User: An arginine sits on a helix of the ABM domain-containing protein, a bacterial target, within a site made of helices, strands and a loop. How does this nanobody meet it?

Target: MTYGCIVSMKTTPGSRDEVVAILLGAADGLPAAGCDAYVVGLADDDDVTIWVTEVWRSKEHHDASLELPEARAAMGKAMPLLTGEFTKQELAIAGGLGL

Starting nanobody: EVQLVESGGGLVQPGGSLTLSCAASGSIGRNNVMAWYRQAPGKKRELVAGILDPGTLAYADSVKGRFTISRDNAKNSVYLQMNSLRAEDTAVYYCAVIDLIEFEITHWGQGTLVTVSS

This is the structural model for those sequences.
Amino acid sequence: MTYGCIVSMKTTPGSRDEVVAILLGAADGLPAAGCDAYVVGLADDDDVTIWVTEVWRSKEHHDASLELPEARAAMGKAMPLLTGEFTKQELAIAGGLGL
Amino acid sequence: EVQLVESGGGLVQPGGSLTLSCAASGSIGRNNVMAWYRQAPGKKRELVAGILDPGTLAYADSVKGRFTISRDNAKNSVYLQMNSLRAEDTAVYYCAVIDLIEFEITHWGQGTLVTVSS
């Protein structure tokens, strides 16, 4: 089943652009891992919140991607710039333009 | 089921050192970060350091070069070696587990107080 999730994270003040760059820089390997969409957005009502919308071939592909060395390296770079305030909504993807 | 118990906090002079320990009552999975957070009076809780595995660890900028995080999987424990302590390091330090699959903090310890004062 096509899997989606929408996540949010908050950065320390002044760190949002750096975290966005880390996330986008790590995205090159995601298509081969089964990612069909990976969209990084900046909240328009503050300067610390990042939203990421993801679509994957399956939840198993998403979960397995966390084992990739590139994904784990990106985690290490981003982690000190995050406050630990996270949200996540999992989705069964019904379809969409561009998918 | 998993409980986190911190120890090692106390009163120390500026420039001093402390080692914090956090023992987990059960096995912590490979997709879980063990982390130290701290909260100073009147401030928000902030990440100090986190460790996923020996090659994947992170520090807040304010502690880089002074603090070292390590993990002992045989003992289900994480340690924070704090050197060159400063007054601004005074806080309650909390051990936490971050589940990377569920994208949430699943467990917190009770906290251990570190006071840096002359």

Model: All structures and outcomes here are computed predictions, not measurements. With each chain numbered sequentially, that arginine is target Arg72, which forms a salt bridge with binder Asp53. The binder's CDR1 and CDR2 lie against the helical surface, while CDR3 reaches the strands.

User: Call the best design so far the parent sequence. What is the predicted consequence of binder Leu52 to Ile for target engagement?

Model: Probably weaker engagement. Leu52, in CDR2, rests against target Arg72, whereas the Ile candidate has no reliable pose. Branching near the backbone may fit poorly here.

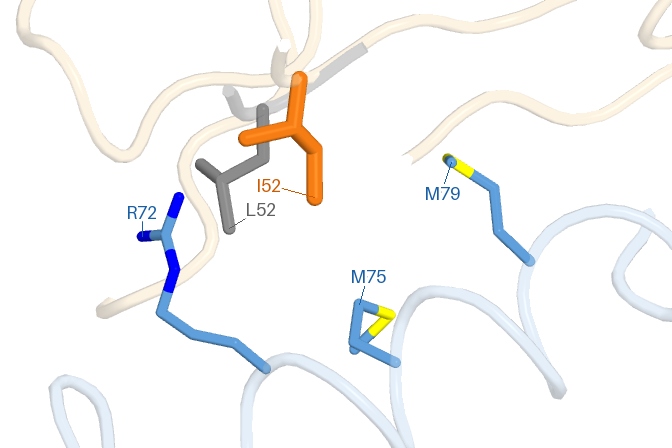
Leu52 to Ile near target Arg72, Met75 and Met79, with the old side chain gray, the new one orange and target residues blue. Throughout, dashed lines are the polar contacts of just the one model drawn; the description keeps to bonds found in a majority of the models.

User: Tag the candidate combining Thr56 to Asp and Phe103 to Gln: better, worse or tie?

Model: Worse, as predicted binding goes. CDR2's Thr56 only grazes target Arg72 and Gly76, but CDR3's Phe103 nestles against target Val7, Met9, Phe86 and Lys88. No convincing complex emerges. Losing that hydrophobic packing is a plausible cause, though neither substitution is isolated.

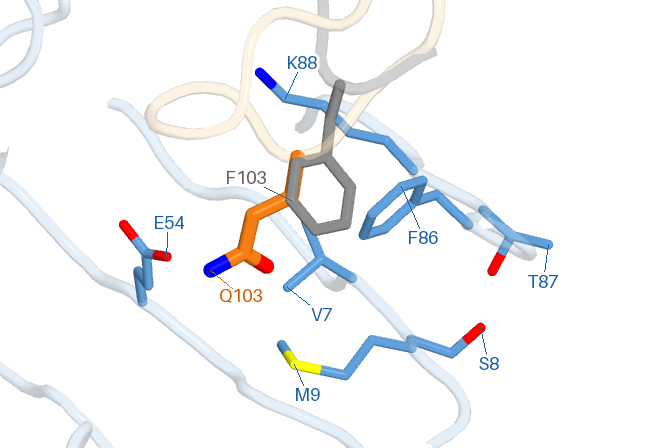
Phe103 to Gln near target Val7, Met9, Phe86 and Lys88.

User: Does Glu102 to Arg make the modelled binder stickier?

Model: No, it is predicted to be less sticky. Glu102, in CDR3, lies near the similarly charged target Glu90, so reversing its charge looks attractive. Yet the candidate cannot be placed confidently, and the contacts do not explain why.

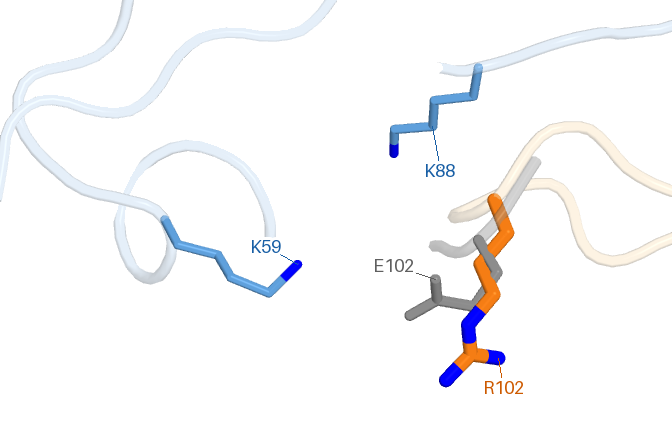
Glu102 to Arg near target Lys59 and Lys88.

User: Following Leu52 to Ser, how does the binder compare with the parent sequence?

Model: It is expected to bind worse. Its pose is uncertain, and small, polar serine presumably cannot replace leucine's packing against target Arg72.

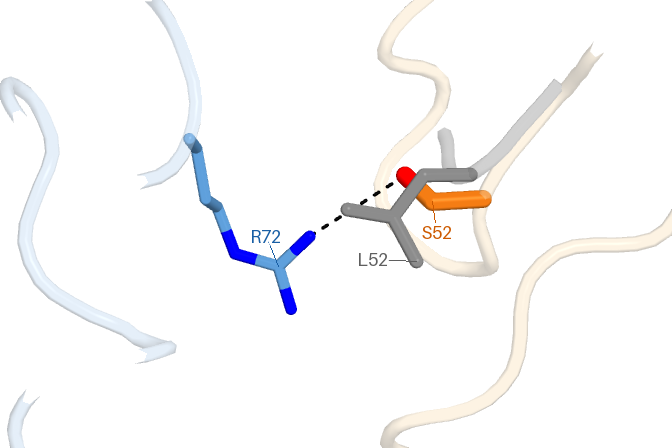
Leu52 to Ser beside target Arg72.

User: In which direction does Phe103 to Arg shift predicted affinity?

Model: Downward; affinity is expected to drop. No dependable pose remains. The ring's largely nonpolar patch around target Val7, Met9 and Phe86 probably suits a charge poorly, especially a positive one beside target Lys88.

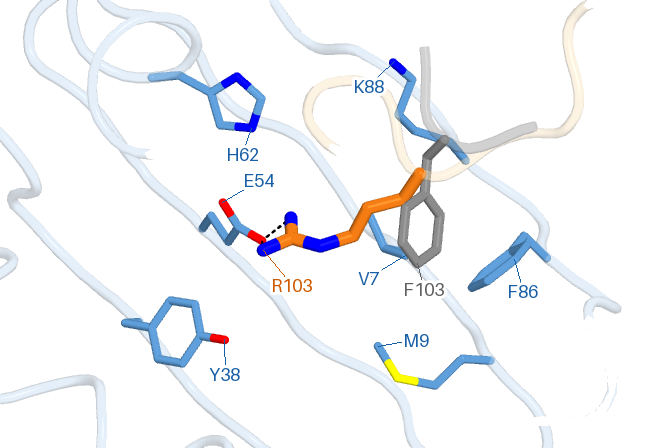
Phe103 to Arg near target Val7, Met9, Phe86 and Lys88.

User: Does Val33 to Leu with Leu100 to Phe hurt predicted binding?

Model: Yes, it hurts in the model. CDR1's Val33 touches target Met79, and CDR3's Leu100 touches target Met75. Enlarging both leaves the placement unresolved, perhaps through crowding, but either substitution could be responsible.

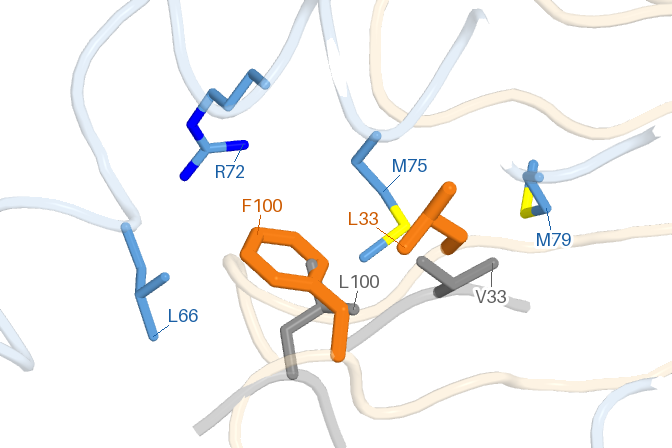
Val33 to Leu and Leu100 to Phe near target Met75 and Met79.

User: What does Leu52 to Phe mean for engagement?

Model: Essentially no change is predicted, so the parent sequence stays. The ring leans on target Met75 instead of Arg72. Binder Ala58 gains contact with target Gly76, while binder Arg30 loses its backbone hydrogen bond to Arg72. Position 52 seems to want a sizeable hydrophobic side chain that branches away from the backbone.

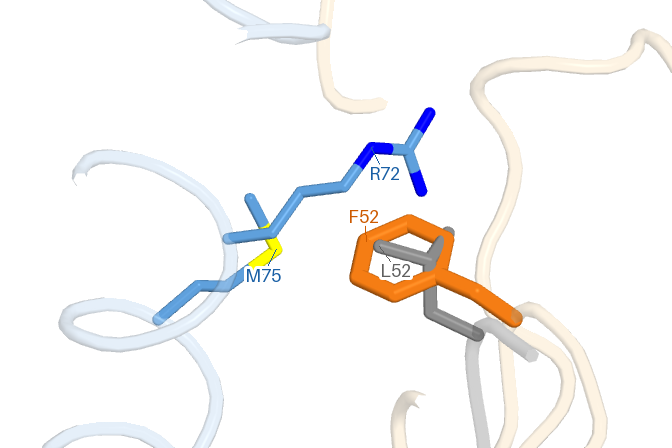
Leu52 to Phe beside target Arg72 and Met75.

User: Better, worse or tie for Leu52 to Gly?

Model: Worse, by prediction. Glycine removes the side chain that meets target Arg72, and no clear pose emerges, consistent with a need for bulk here.

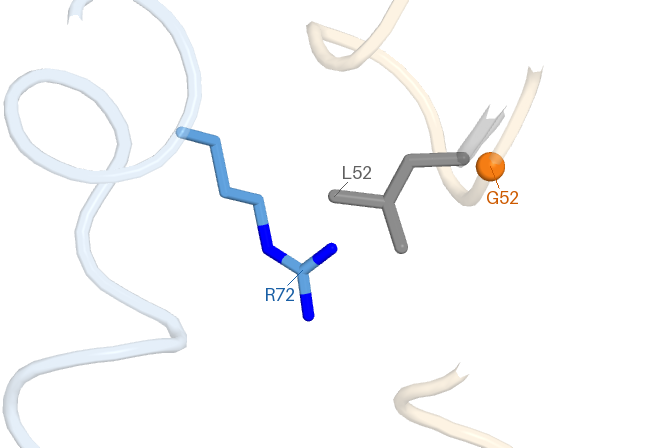
Leu52 to Gly beside target Arg72.

User: Is the binder expected to be stickier with Glu102 to Gln?

Model: No, about equally sticky in the model, so it is not kept. Glutamine removes the like charge near target Glu90 and hydrogen-bonds to target Lys88. The pose shifts, and binder Tyr37 gains a hydrogen bond to the backbone of target Gly84. However, binder Arg30 and Asn31 lose their polar links to target Glu67, and binder Leu47 leaves target Met79. The gains and losses may cancel.

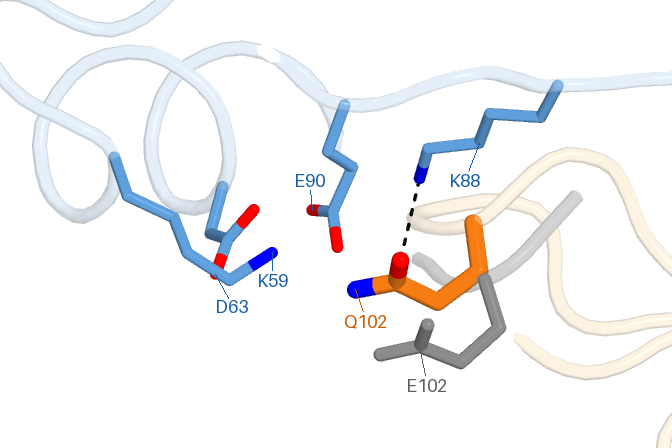
Glu102 to Gln near target Lys88 and Glu90.

User: How does Pro54 to Asp with Tyr59 to Gly compare with the parent sequence?

Model: It is predicted to bind far better, and both CDR2 substitutions carry forward. Pro54 has no consistent contact, whereas Asp54 lies against target Arg72 and forms a salt bridge with it. Position 59 only brushes target Pro80 either way. Binder Ile98 replaces Val33 against target Met79, and binder Arg30 loses its backbone hydrogen bond to Arg72. The new charge pair is an appealing explanation, but this candidate alone cannot assign credit.

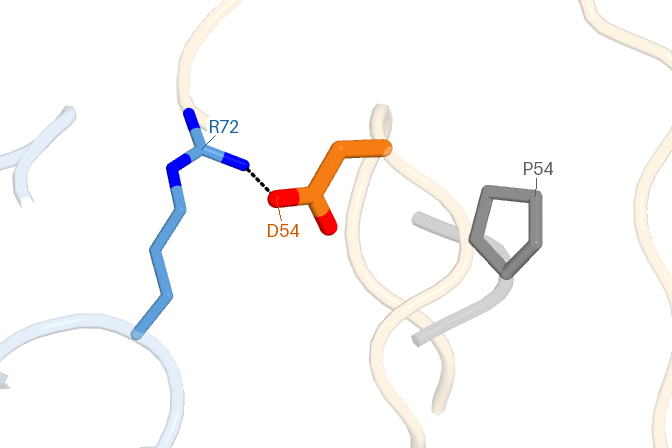
Pro54 to Asp beside target Arg72, with the old binder laid onto the new pose.

User: Which way does predicted affinity move with Asp54 to Asn and Leu57 to Gly?

Model: Downward, the model says. Neutral Asn54 loses the salt bridge and hardly reaches target Arg72, while position 57 loses its faint contact with target Gly76. Binder Ala58 and Ile98 leave target Met79, although Val33 returns to it and Leu52 gains target Met75. The lost charge may matter, but so may glycine's flexibility.

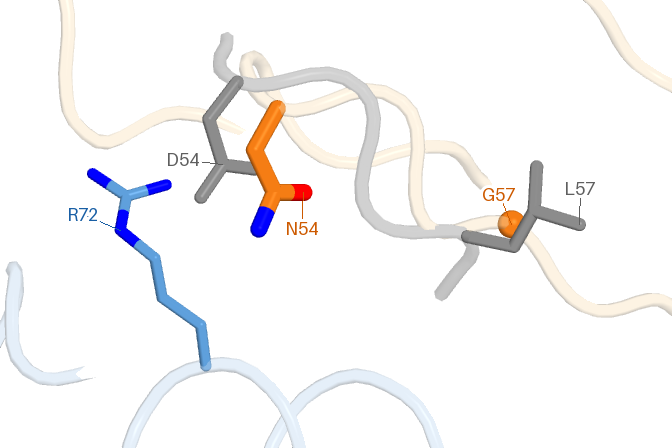
Asp54 to Asn and Leu57 to Gly, with target Arg72.

User: Does Ala58 to Gln hurt?

Model: Yes, predicted binding is far worse. Ala58, in CDR2, sits against target Gly76 and Met79, and glutamine adds Pro80. Binder Tyr37 gains target Gly84, but binder Phe103 loses target Lys88. A longer, polar side chain may be hard to accommodate so close to the helix.

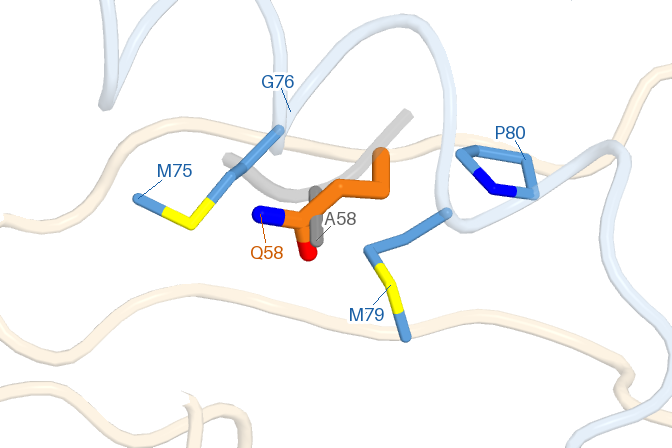
Ala58 to Gln near target Gly76, Met79 and Pro80.

User: Predict the consequence of Glu102 to Arg on the current parent sequence.

Model: Stronger engagement is predicted, and this becomes the parent sequence. Arg102 only skims target Lys88, but the like-charge pairing with target Glu90 disappears, and binder Ile101 gains contact with target Asp63. Relieved repulsion may help. Since the same substitution fares worse in the starting design, its benefit apparently depends on the altered CDR2.

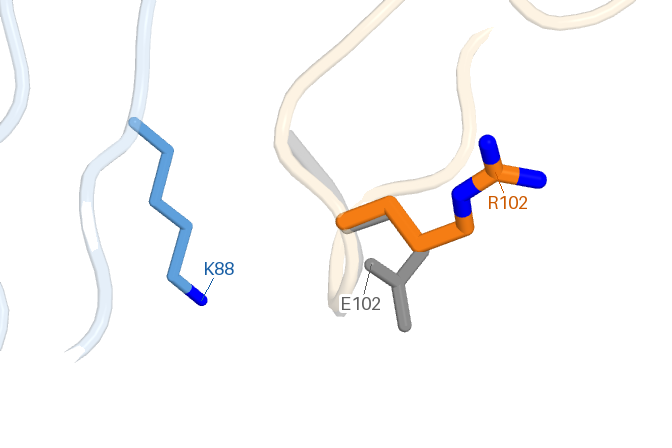
Glu102 to Arg beside target Lys88.

User: How would you tag Phe103 to Ile?

Model: Worse, by a large predicted margin. Isoleucine keeps contact with target Val7, Phe86 and Lys88 but misses Met9. Hydrophobicity alone seems insufficient without the ring's reach and shape.

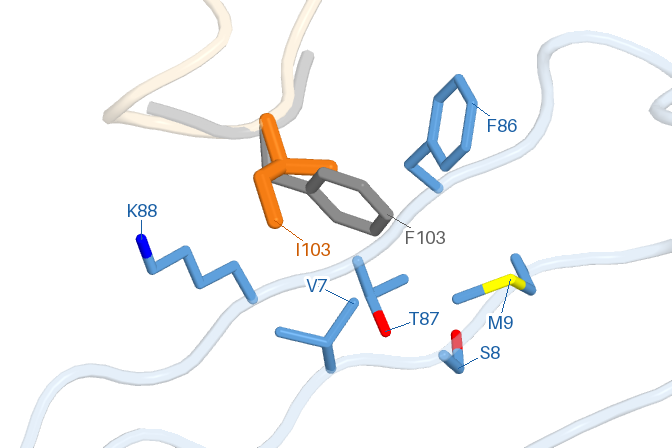
Phe103 to Ile near target Val7, Met9, Phe86 and Lys88.

User: Do Leu57 to Tyr and Ala58 to Leu together make the modelled binder stickier?

Model: No, it is computed to be less sticky. Position 57 still grazes target Gly76, and position 58 still meets target Gly76, Met79 and Pro80, so the contacts do not explain it. Excess bulk at 58 would fit the glutamine result, but is not isolated here.

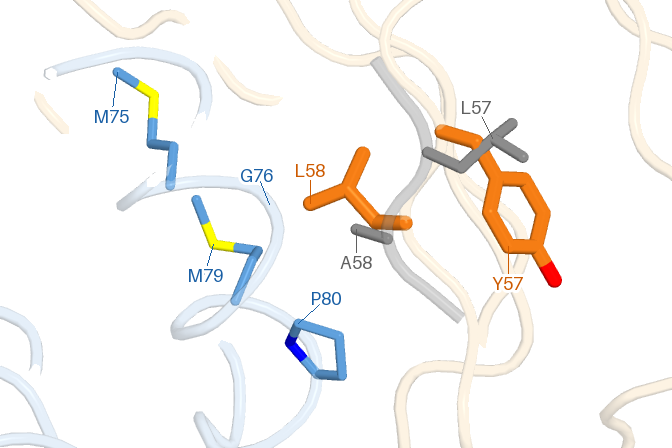
Leu57 to Tyr and Ala58 to Leu near target Gly76, Met79 and Pro80.

User: Following Gly59 to Tyr, how does the binder compare?

Model: It is predicted to bind better than the parent sequence, and the reversion is kept. Either residue only brushes target Pro80. Binder Val33 regains target Met79, while binder Ile101 loses target Leu66, so tyrosine may act indirectly by steadying CDR2. This suggests that Asp54 drives the earlier paired gain.

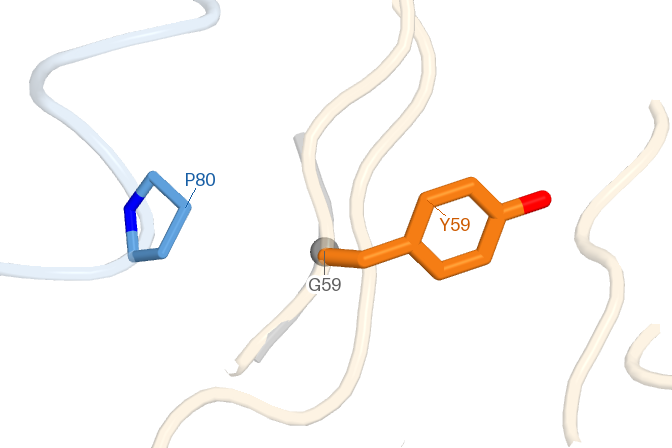
Gly59 to Tyr beside target Pro80.

User: Which design is best overall?

Model: The one carrying Pro54 to Asp and Glu102 to Arg. It is predicted to bind far better than the start, with a confidently modelled interface.

Final nanobody: EVQLVESGGGLVQPGGSLTLSCAASGSIGRNNVMAWYRQAPGKKRELVAGILDDGTLAYADSVKGRFTISRDNAKNSVYLQMNSLRAEDTAVYYCAVIDLIRFEITHWGQGTLVTVSS

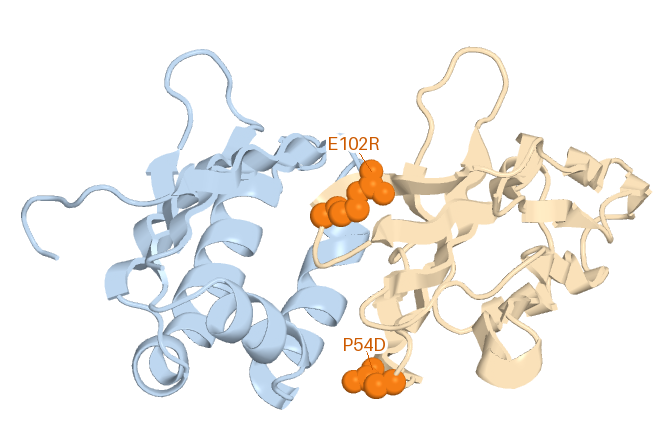
The final complex, target pale blue and binder pale orange, with the changed side chains, Asp54 and Arg102, as orange spheres.

User: What does this target want from a binder?

Model: The predictions favor acidic binder residues at 53 and 54 around target Arg72, with binder Arg30 and Asn31 making polar links to target Glu67. They favor phenylalanine at binder 103 on the strand patch, leucine or phenylalanine at 52, and small alanine at 58 against the helix, with Val33 and Leu100 on the target's helical methionines. Tyrosine is preferred to glycine at 59, and arginine at 102 helps only in the background containing Asp54. They disfavor replacing the ring at 103, small or beta-branched residues at 52, bulk at 58, and enlarging 33 and 100 together.